The target is a helix-turn-helix transcriptional regulator from Oceanospirillales.

Target sequence: MQFSVFIQKHGDDEVAAMLGVKKRTVSSWRRMERAPTPEQAYNIIEKTQQVVDWQGIYQPYVTYRKRQKSKKQSMLTQHNTQQTTNKH

Starting nanobody binder, numbered sequentially: QVQLVEYGGGSVQAGGYLRLSCVASGSTDSIKIMGWYRQAPGKERELVASIMSFDKKFYADSVKGRFTISRDNAKNTVYLQMNSLKPEDTAVYYCAALAFGDGVDVYWGQGTQVTVSS

The two are predicted to dock like this:
């Protein structure tokens, strides 16, 4: 299961209590603002009884960041093309 | 960038054994976790075993006592010794690496088929 989905199902407060971390830390993981450290990931895997594993923690985060980079590059390409068209 | 190559897959009869290896190359200094996932036809990919720097290990319940993960740090290689193989272990086995460099990256090998016959 993806970690963000697990957090959404249980809520930030319940997950924070389960993992022994602050609610703000859990919300930052759910929003993919930060990734857990390797040590935090092992705690997550243990406390969720492997319902969430390190692929479920990190792969969605990596995919999200790559998507944001591609979106930024697409927007720069569209802006340059639109700018060139507007000059004509 | 990190490249992962799996070796050692194949076909064996139930009760047999196989040893998988995964060799990492490229920018390997940032790798913190390496491990093995598997995917059987029509099933989701599942974690089999992983190893972190400092030899912290994890095993799925279905393989505990039968599979052993180990690491050769000098060769950037992880091994999966698979003993007492069952038909239920039949899957494509993927090496995976989690790297912490400028950001977090997950790398995957191409996969190696393991087939266990009754």
């Amino acid at each position: 299961m993806q970690f963000s989905v697990f957090i959404q199902k249980h809520g930030d407060d319940e997950v924070a209590a389960m993992l022994g971390v602050k609610k703000r830390t859990v919300s930052s993981w759910r929003r993919m603002e930060r990734a857990p450290t390797p040590e935090q990931a092992y705690n997550i895997i243990e406390k969720t009884q492997q319902v969430v594993d390190w692929q479920g923690i990190y792969q969605p985060y990596v995919t999200y960041r790559k998507r944001q980079k591609s979106k930024k590059q697409s927007m720069l390409t569209q802006h340059n093309t639109q700018q060139t068209t507007n000059k004509h | 960038q990190v490249q992962l190559v799996e070796y050692g897959g194949g076909s064996v009869q139930a009760g047999g054994y196989l040893r998988l290896s995964c060799v990492a190359s490229g920018s390997t200094d940032s790798i913190k976790i390496m491990g093995w996932y598997r995917q059987a036809p029509g099933k989701e990919r599942e974690l089999v075993a992983s190893i972190m720097s400092f030899d912290k290990k994890f095993y799925a319940d279905s393989v505990k006592g039968r599979f052993t993960i180990s690491r050769d740090n000098a060769k950037n290689t992880v091994y999966l010794q698979m003993n007492s193989l069952k038909p239920e272990d039949t899957a494509v086995y993927y090496c995976a690496a989690l790297a912490f460099g400028d950001g977090v990256d997950v790398y995957w090998g191409q996969g190696t088929q393991v087939t266990v016959s009754s």

All structures and effects on binding described here are computed, not measured.

## Variant 1: Lys56Trp

Binder Lys56, in CDR2, rests against target Tyr42. With Lys56Trp, predicted affinity decreases relative to the starting sequence, which remains the working design. No reliable binding mode emerges, so contacts cannot explain the loss, although the rigid indole may fit less easily than a flexible lysine.

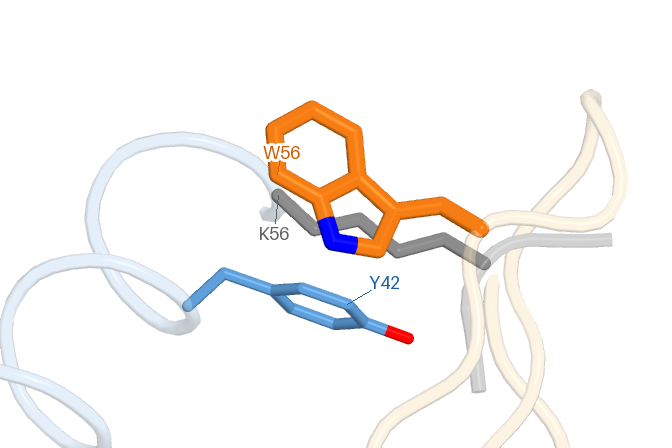
Lys56Trp near target Tyr42, with the old side chain gray, the new one orange and target residues blue. Each close-up shows one of several predicted models, with close polar atoms joined by dashes; only those that persist from model to model count as bonds in the text.

## Variant 2: Phe58Asn

Binder Phe58, in CDR2, contacts target Tyr42, Ile45 and Gln50. If we introduce Phe58Asn, predicted binding stays about steady, and Phe58 is retained. Asn58 reaches only Tyr42, and packing around target Trp54 thins. New polar contacts may compensate: binder Ser50 hydrogen-bonds to Trp54, and binder Lys56 pairs with target Glu39.

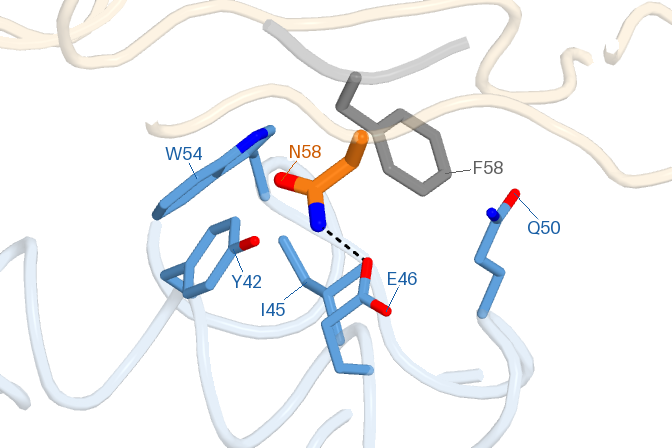
Phe58Asn with target Tyr42, Ile45, Gln50 and Trp54.

## Variant 3: Met52Tyr

Binder Met52, in CDR2, lies against target Pro38 and Tyr42. The Met52Tyr variant is predicted to bind much the same and is not kept. The ring covers the same residues, apparently standing in for methionine without adding to it.

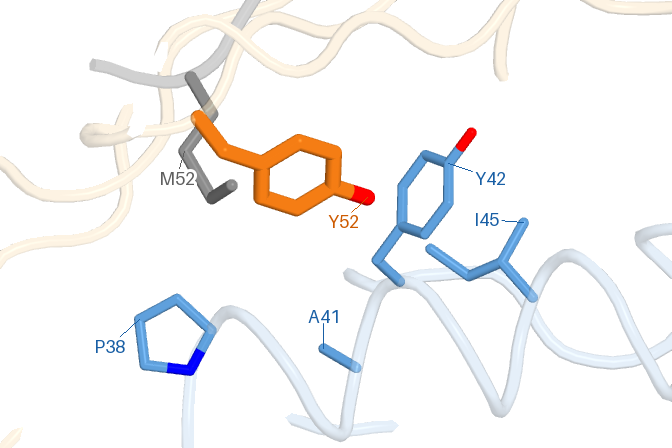
Met52Tyr with target Pro38, Ala41, Tyr42 and Ile45.

## Variant 4: Lys56Asp

This mutation reverses the charge of binder Lys56, beside target Tyr42. The computed change for Lys56Asp is a decrease in binding, so lysine stays. The complex cannot be modelled reliably. A short acidic side chain might both cover Tyr42 poorly and repel nearby target Glu39.

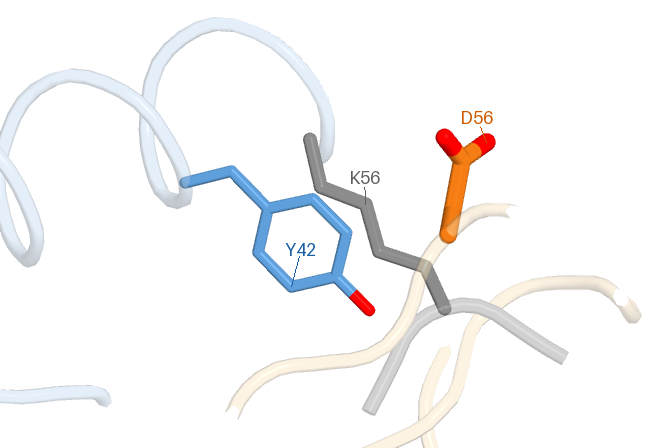
Lys56Asp near target Tyr42.

## Variant 5: Ile33Val/Leu98Asp

Binder Ile33 (CDR1) contacts target Tyr42 and Trp54, while Leu98 (CDR3) contacts target Trp54 and Tyr58. With Ile33Val/Leu98Asp, modelled binding drops sharply, and the pair is discarded. No dependable arrangement is found. Burying a carboxylate among aromatic rings is a plausible cause, but neither mutation is tested alone.

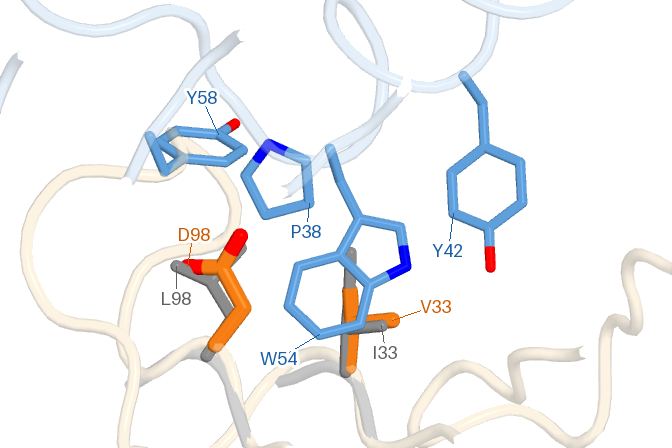
Ile33Val/Leu98Asp laid onto the earlier design's pose, with target Pro38, Tyr42, Trp54 and Tyr58.

## Variant 6: Val106Ile

Binder Val106, in CDR3, sits against target Tyr58 and Gln59. After Val106Ile, the binder shows a predicted gain in affinity and becomes the working design. Ile106 also reaches target Val62, and binder Asp105 pairs with target Arg65, while binder Trp108 loses its hydrogen bond to Gln59. Either new contact could contribute.

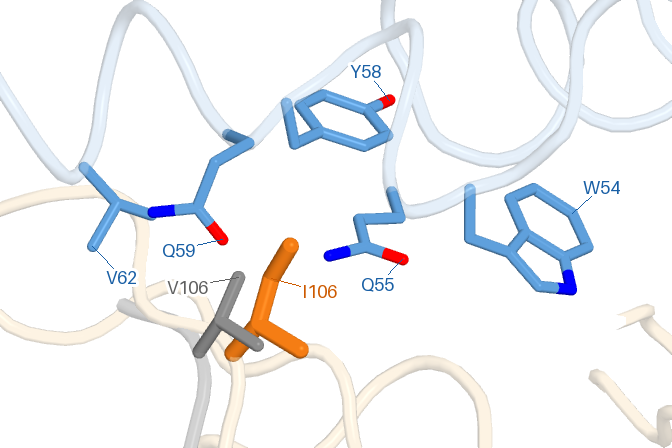
Val106Ile with target Tyr58, Gln59 and Val62.

## Variant 7: Phe58Tyr

In the working design, binder Phe58 contacts target Ile45 and Gln50. Phe58Tyr roughly matches it in predicted affinity and is not adopted. Tyr58 adds a hydrogen bond to Gln50, and neighboring CDR2 residues bond to target Tyr42. These bonds may merely replace ones otherwise made with water.

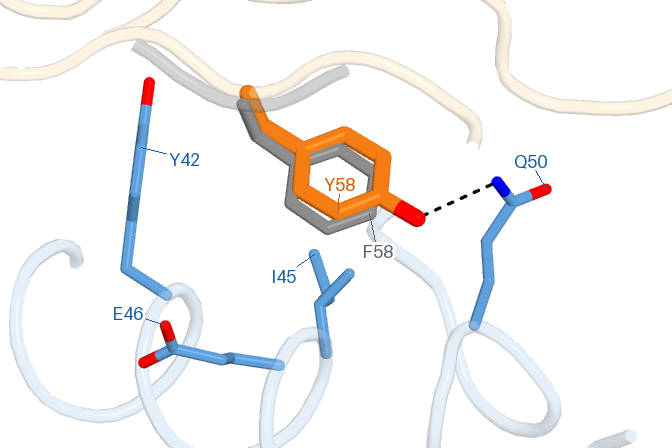
Phe58Tyr with target Tyr42, Ile45, Glu46 and Gln50.

## Variant 8: Ser50Gly

Binder Ser50, in CDR2, now presses against target Trp54 and hydrogen-bonds to it. If we introduce Ser50Gly, predicted binding is much tighter, and the mutation is carried forward. Gly50 only grazes Trp54. Binder Val104 gains a backbone hydrogen bond to target Arg65 but leaves target Tyr61. Removing the side chain may relieve crowding at the indole, although the contacts do not explain so large a gain.

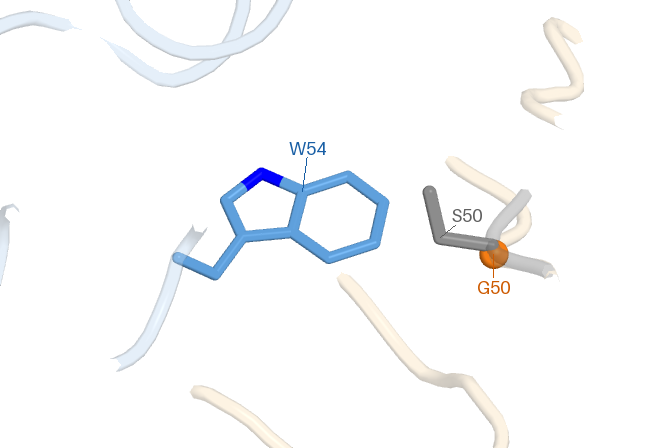
Ser50Gly beside target Trp54.

## Variant 9: Phe58Ile/Gly103Glu

Binder Phe58 contacts target Tyr42, Ile45 and Gln50, while Gly103, in CDR3, skims target Arg65. The Phe58Ile/Gly103Glu variant is predicted to bind better and becomes the working design. Ile58 keeps those partners and adds target Trp54, and Glu103 forms salt bridges with target Arg65 and Lys69. The backbone of binder Tyr59 replaces that of Leu47 in bonding to Gln50. Both packing and charge complementarity may help, but their shares cannot be separated.

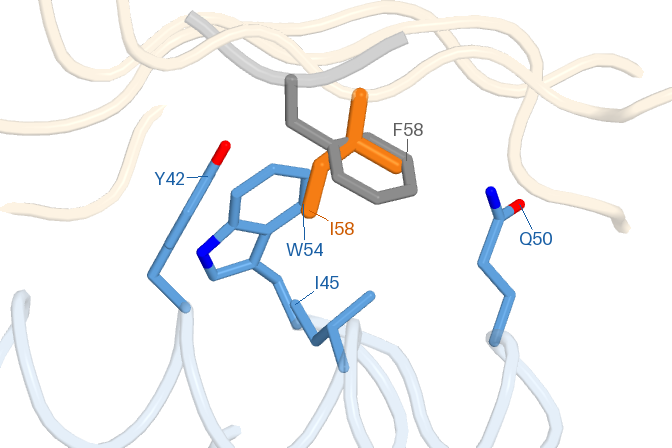
Phe58Ile with target Tyr42, Ile45, Gln50 and Trp54.

## Variant 10: Ile58Val

Binder Ile58 nestles among target Tyr42, Ile45, Gln50 and Trp54. The computed change in binding for Ile58Val is negligible, and isoleucine stays. Valine keeps the same partners while binder Met52 regains contact with Tyr42, suggesting that a smaller branched side chain suffices.

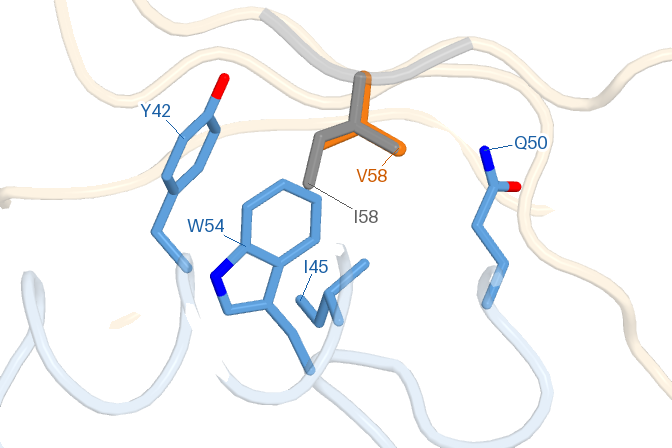
Ile58Val with target Tyr42, Ile45, Gln50 and Trp54.

## Variant 11: Phe100Tyr/Val104Asp

In the binder's CDR3, Phe100 contacts target Pro38 and Tyr58, and Val104 contacts target Tyr58 and Tyr61. With Phe100Tyr/Val104Asp, modelled binding falls steeply, and neither is kept. The binder shifts, leaving Tyr100 only brushing target Ala35, Pro36 and Tyr58. Asp104 pairs with target Arg65, which binder Glu103 gives up. Nonpolar packing thus appears to be sacrificed for a merely relocated salt bridge, though either mutation could be responsible.

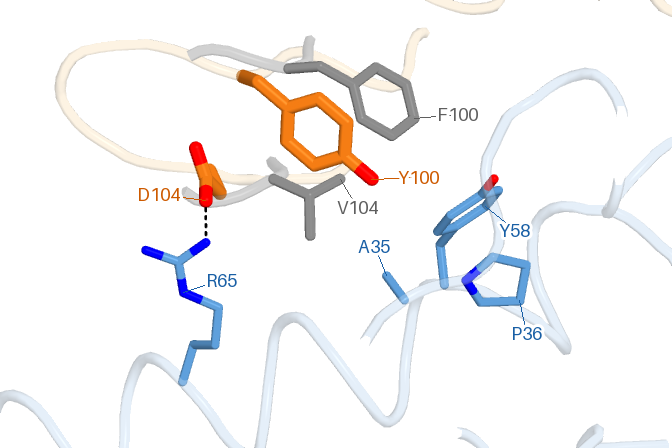
Phe100Tyr/Val104Asp, with the old binder laid onto the new pose, beside target Ala35, Pro36, Tyr58 and Arg65.

## Variant 12: Met52Asn/Ile58Asp

Binder Met52 now touches target Pro38 and Glu39, and Ile58 touches target Tyr42, Ile45, Gln50 and Trp54. After Met52Asn/Ile58Asp, the binder shows a large predicted loss in affinity, and the pair is dropped. Both new residues contact only Tyr42, with Asn52 hydrogen-bonding to it. Since asparagine was tolerated at 58 earlier, the cost may come from placing a charge there, from uncovering Pro38, or from both.

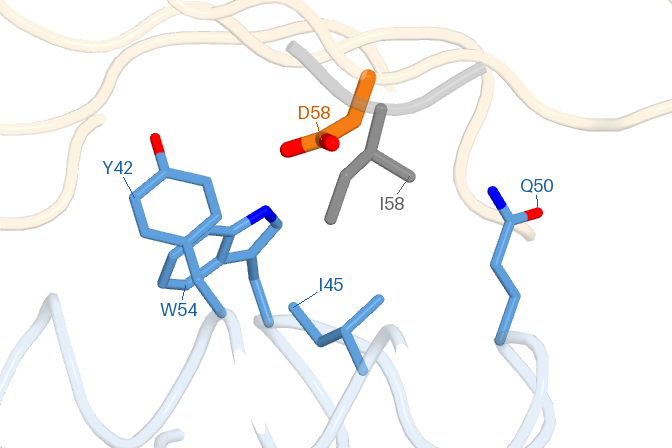
Ile58Asp with target Tyr42, Ile45, Gln50 and Trp54.

## Variant 13: Asp105Ser

Binder Asp105, in CDR3, now makes only glancing contact with target Val62 and Lys66. Asp105Ser leaves predicted affinity about level with the working design and is not adopted. Ser105 just brushes Val62, so this charge seems dispensable, perhaps because binder Glu103 already engages target Arg65.

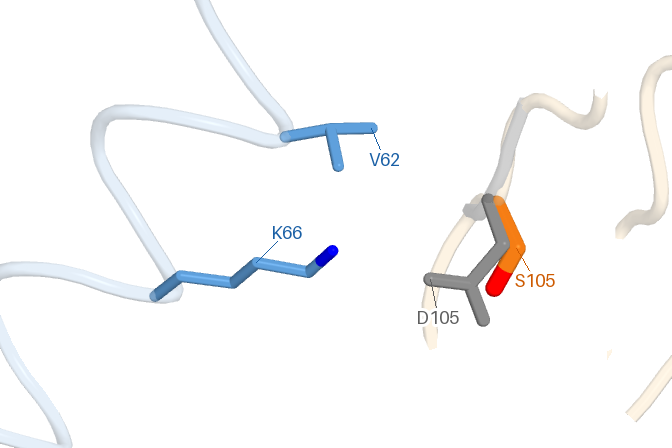
Asp105Ser with target Val62 and Lys66.

## Variant 14: Met52Tyr/Val104Ile

Binder Met52 lies against target Pro38 and Glu39, and Val104 against target Tyr58 and Tyr61. If we introduce Met52Tyr/Val104Ile, predicted binding is essentially steady, and the working design stands. Tyr52 contacts target Pro38, Tyr42 and Trp54, hydrogen-bonding to the last, and Ile104 extends to target Val62. These gains may be offset as binder Ile58 leaves target Gln50 and binder Trp108 loses its hydrogen bond to target Gln59.

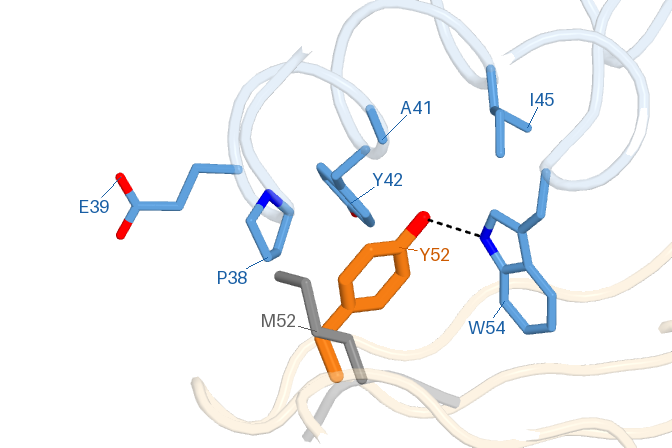
Met52Tyr with target Pro38, Glu39, Tyr42 and Trp54.

## Variant 15: Ile33Val/Tyr59Phe

Binder Ile33 contacts target Pro38 and Trp54, while Tyr59, in CDR2, bonds to target Gln50 through its backbone. The Ile33Val/Tyr59Phe variant is predicted to bind about equally well and is not kept. Val33 retains only Trp54, and Phe59 preserves the backbone bond, which needs no hydroxyl. The tolerance of valine here points to Leu98Asp as the likelier cause of the loss in variant 5.

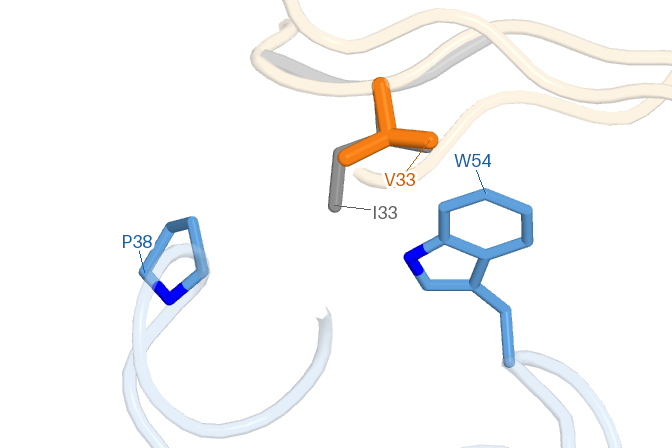
Ile33Val with target Pro38 and Trp54.

## Variant 16: Lys57Ile/Val104Ile

Binder Lys57, in CDR2, scarcely meets target Tyr42, while Val104 rests on target Tyr58 and Tyr61. The computed change in binding for Lys57Ile/Val104Ile is minimal, and neither is adopted. Both isoleucines reproduce the old contacts, suggesting that 57 is peripheral and that valine is already large enough at 104.

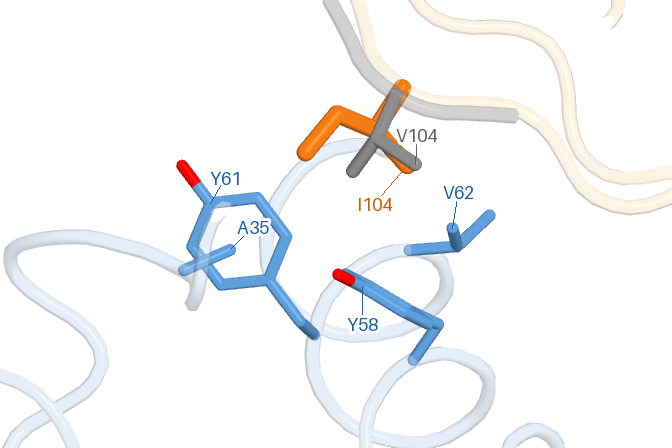
Val104Ile with target Ala35, Tyr58, Tyr61 and Val62.

## Variant 17: Lys56Ser/Phe100Asn

Binder Lys56 pairs with target Glu39 and leans on target Tyr42, while Phe100 spans target Pro38 and Tyr58. With Lys56Ser/Phe100Asn, modelled binding drops markedly, and the pair is discarded. Ser56 keeps Tyr42 but loses the salt bridge, Asn100 only grazes Pro38, and binder Leu98 separates from target Trp54. The lost charge pair and the lost aromatic packing could each contribute.

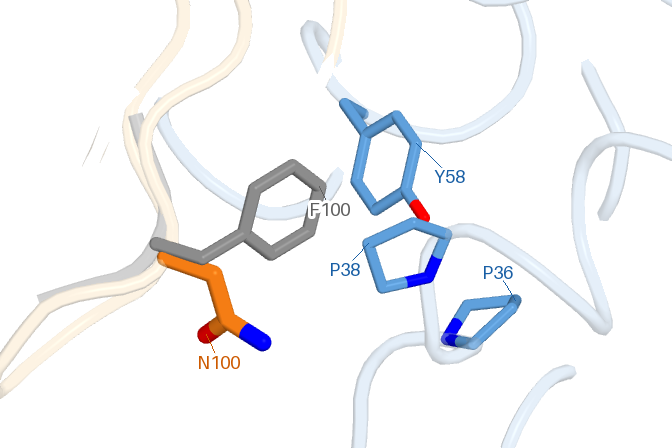
Phe100Asn with target Pro36, Pro38 and Tyr58.

## Variant 18: Ile106Val

Binder Ile106 contacts target Gln59 and Val62. After the reversion Ile106Val, the binder shows near parity in predicted affinity, and isoleucine stays. Val106 contacts Gln59 and target Tyr58 instead. The earlier advantage of isoleucine therefore seems to depend on the surrounding sequence.

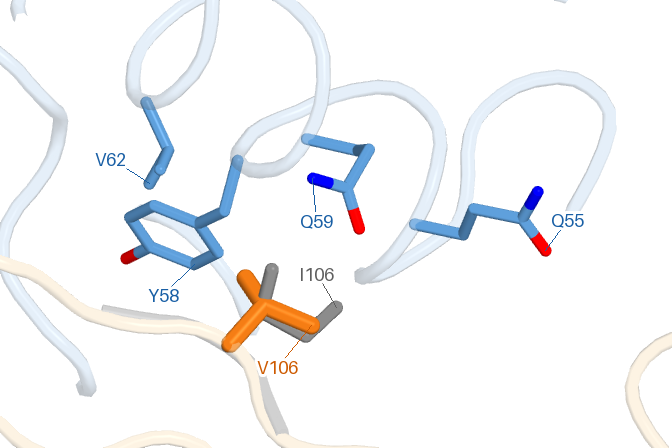
Ile106Val with target Gln55, Tyr58, Gln59 and Val62.

## Final design

The best design is variant 9, which carries Ser50Gly/Phe58Ile/Gly103Glu/Val106Ile. Its interface is modelled with confidence, and it is predicted to bind far better than the starting nanobody.

Final sequence: QVQLVEYGGGSVQAGGYLRLSCVASGSTDSIKIMGWYRQAPGKERELVAGIMSFDKKIYADSVKGRFTISRDNAKNTVYLQMNSLKPEDTAVYYCAALAFGDEVDIYWGQGTQVTVSS

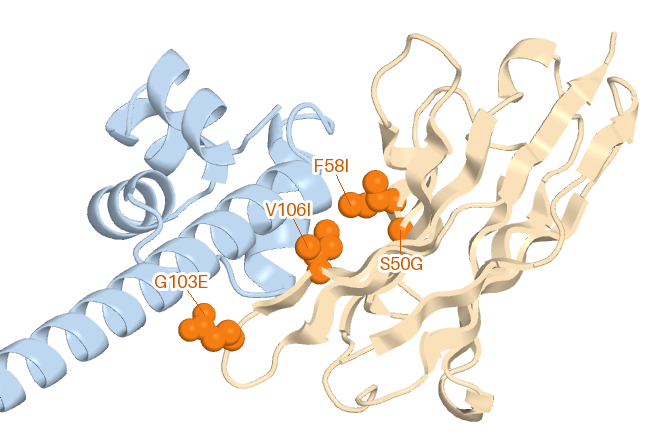
The final complex, with the target pale blue, the binder pale orange and side chains that differ from the start as orange spheres.

## What the predictions favor

The predictions favor nonpolar cover for target Pro38, Tyr42, Ile45, Trp54, Tyr58 and Tyr61. The binder supplies it with aliphatic residues at 33, 58, 98 and 104, methionine or tyrosine at 52, and phenylalanine at 100. Valine or isoleucine serves at 106. Beside target Trp54, glycine is strongly favored over serine at binder position 50.

Around this core, the favored charges complement the target: binder Lys56 faces Glu39, and binder Glu103, tested only together with Ile58, faces Arg65 and Lys69. Binder framework residues Tyr37, Leu47 and Trp108 engage target Asp53, Trp54, Gln55 and Gln59, but were never varied.

The predictions disfavor tryptophan or aspartate at binder position 56. They also argue against aspartate at 58, 98 or 104 and against more polar replacements for Phe100, although that evidence comes entirely from paired mutations. Extra hydrogen bonds or added bulk alone generally bring no predicted gain.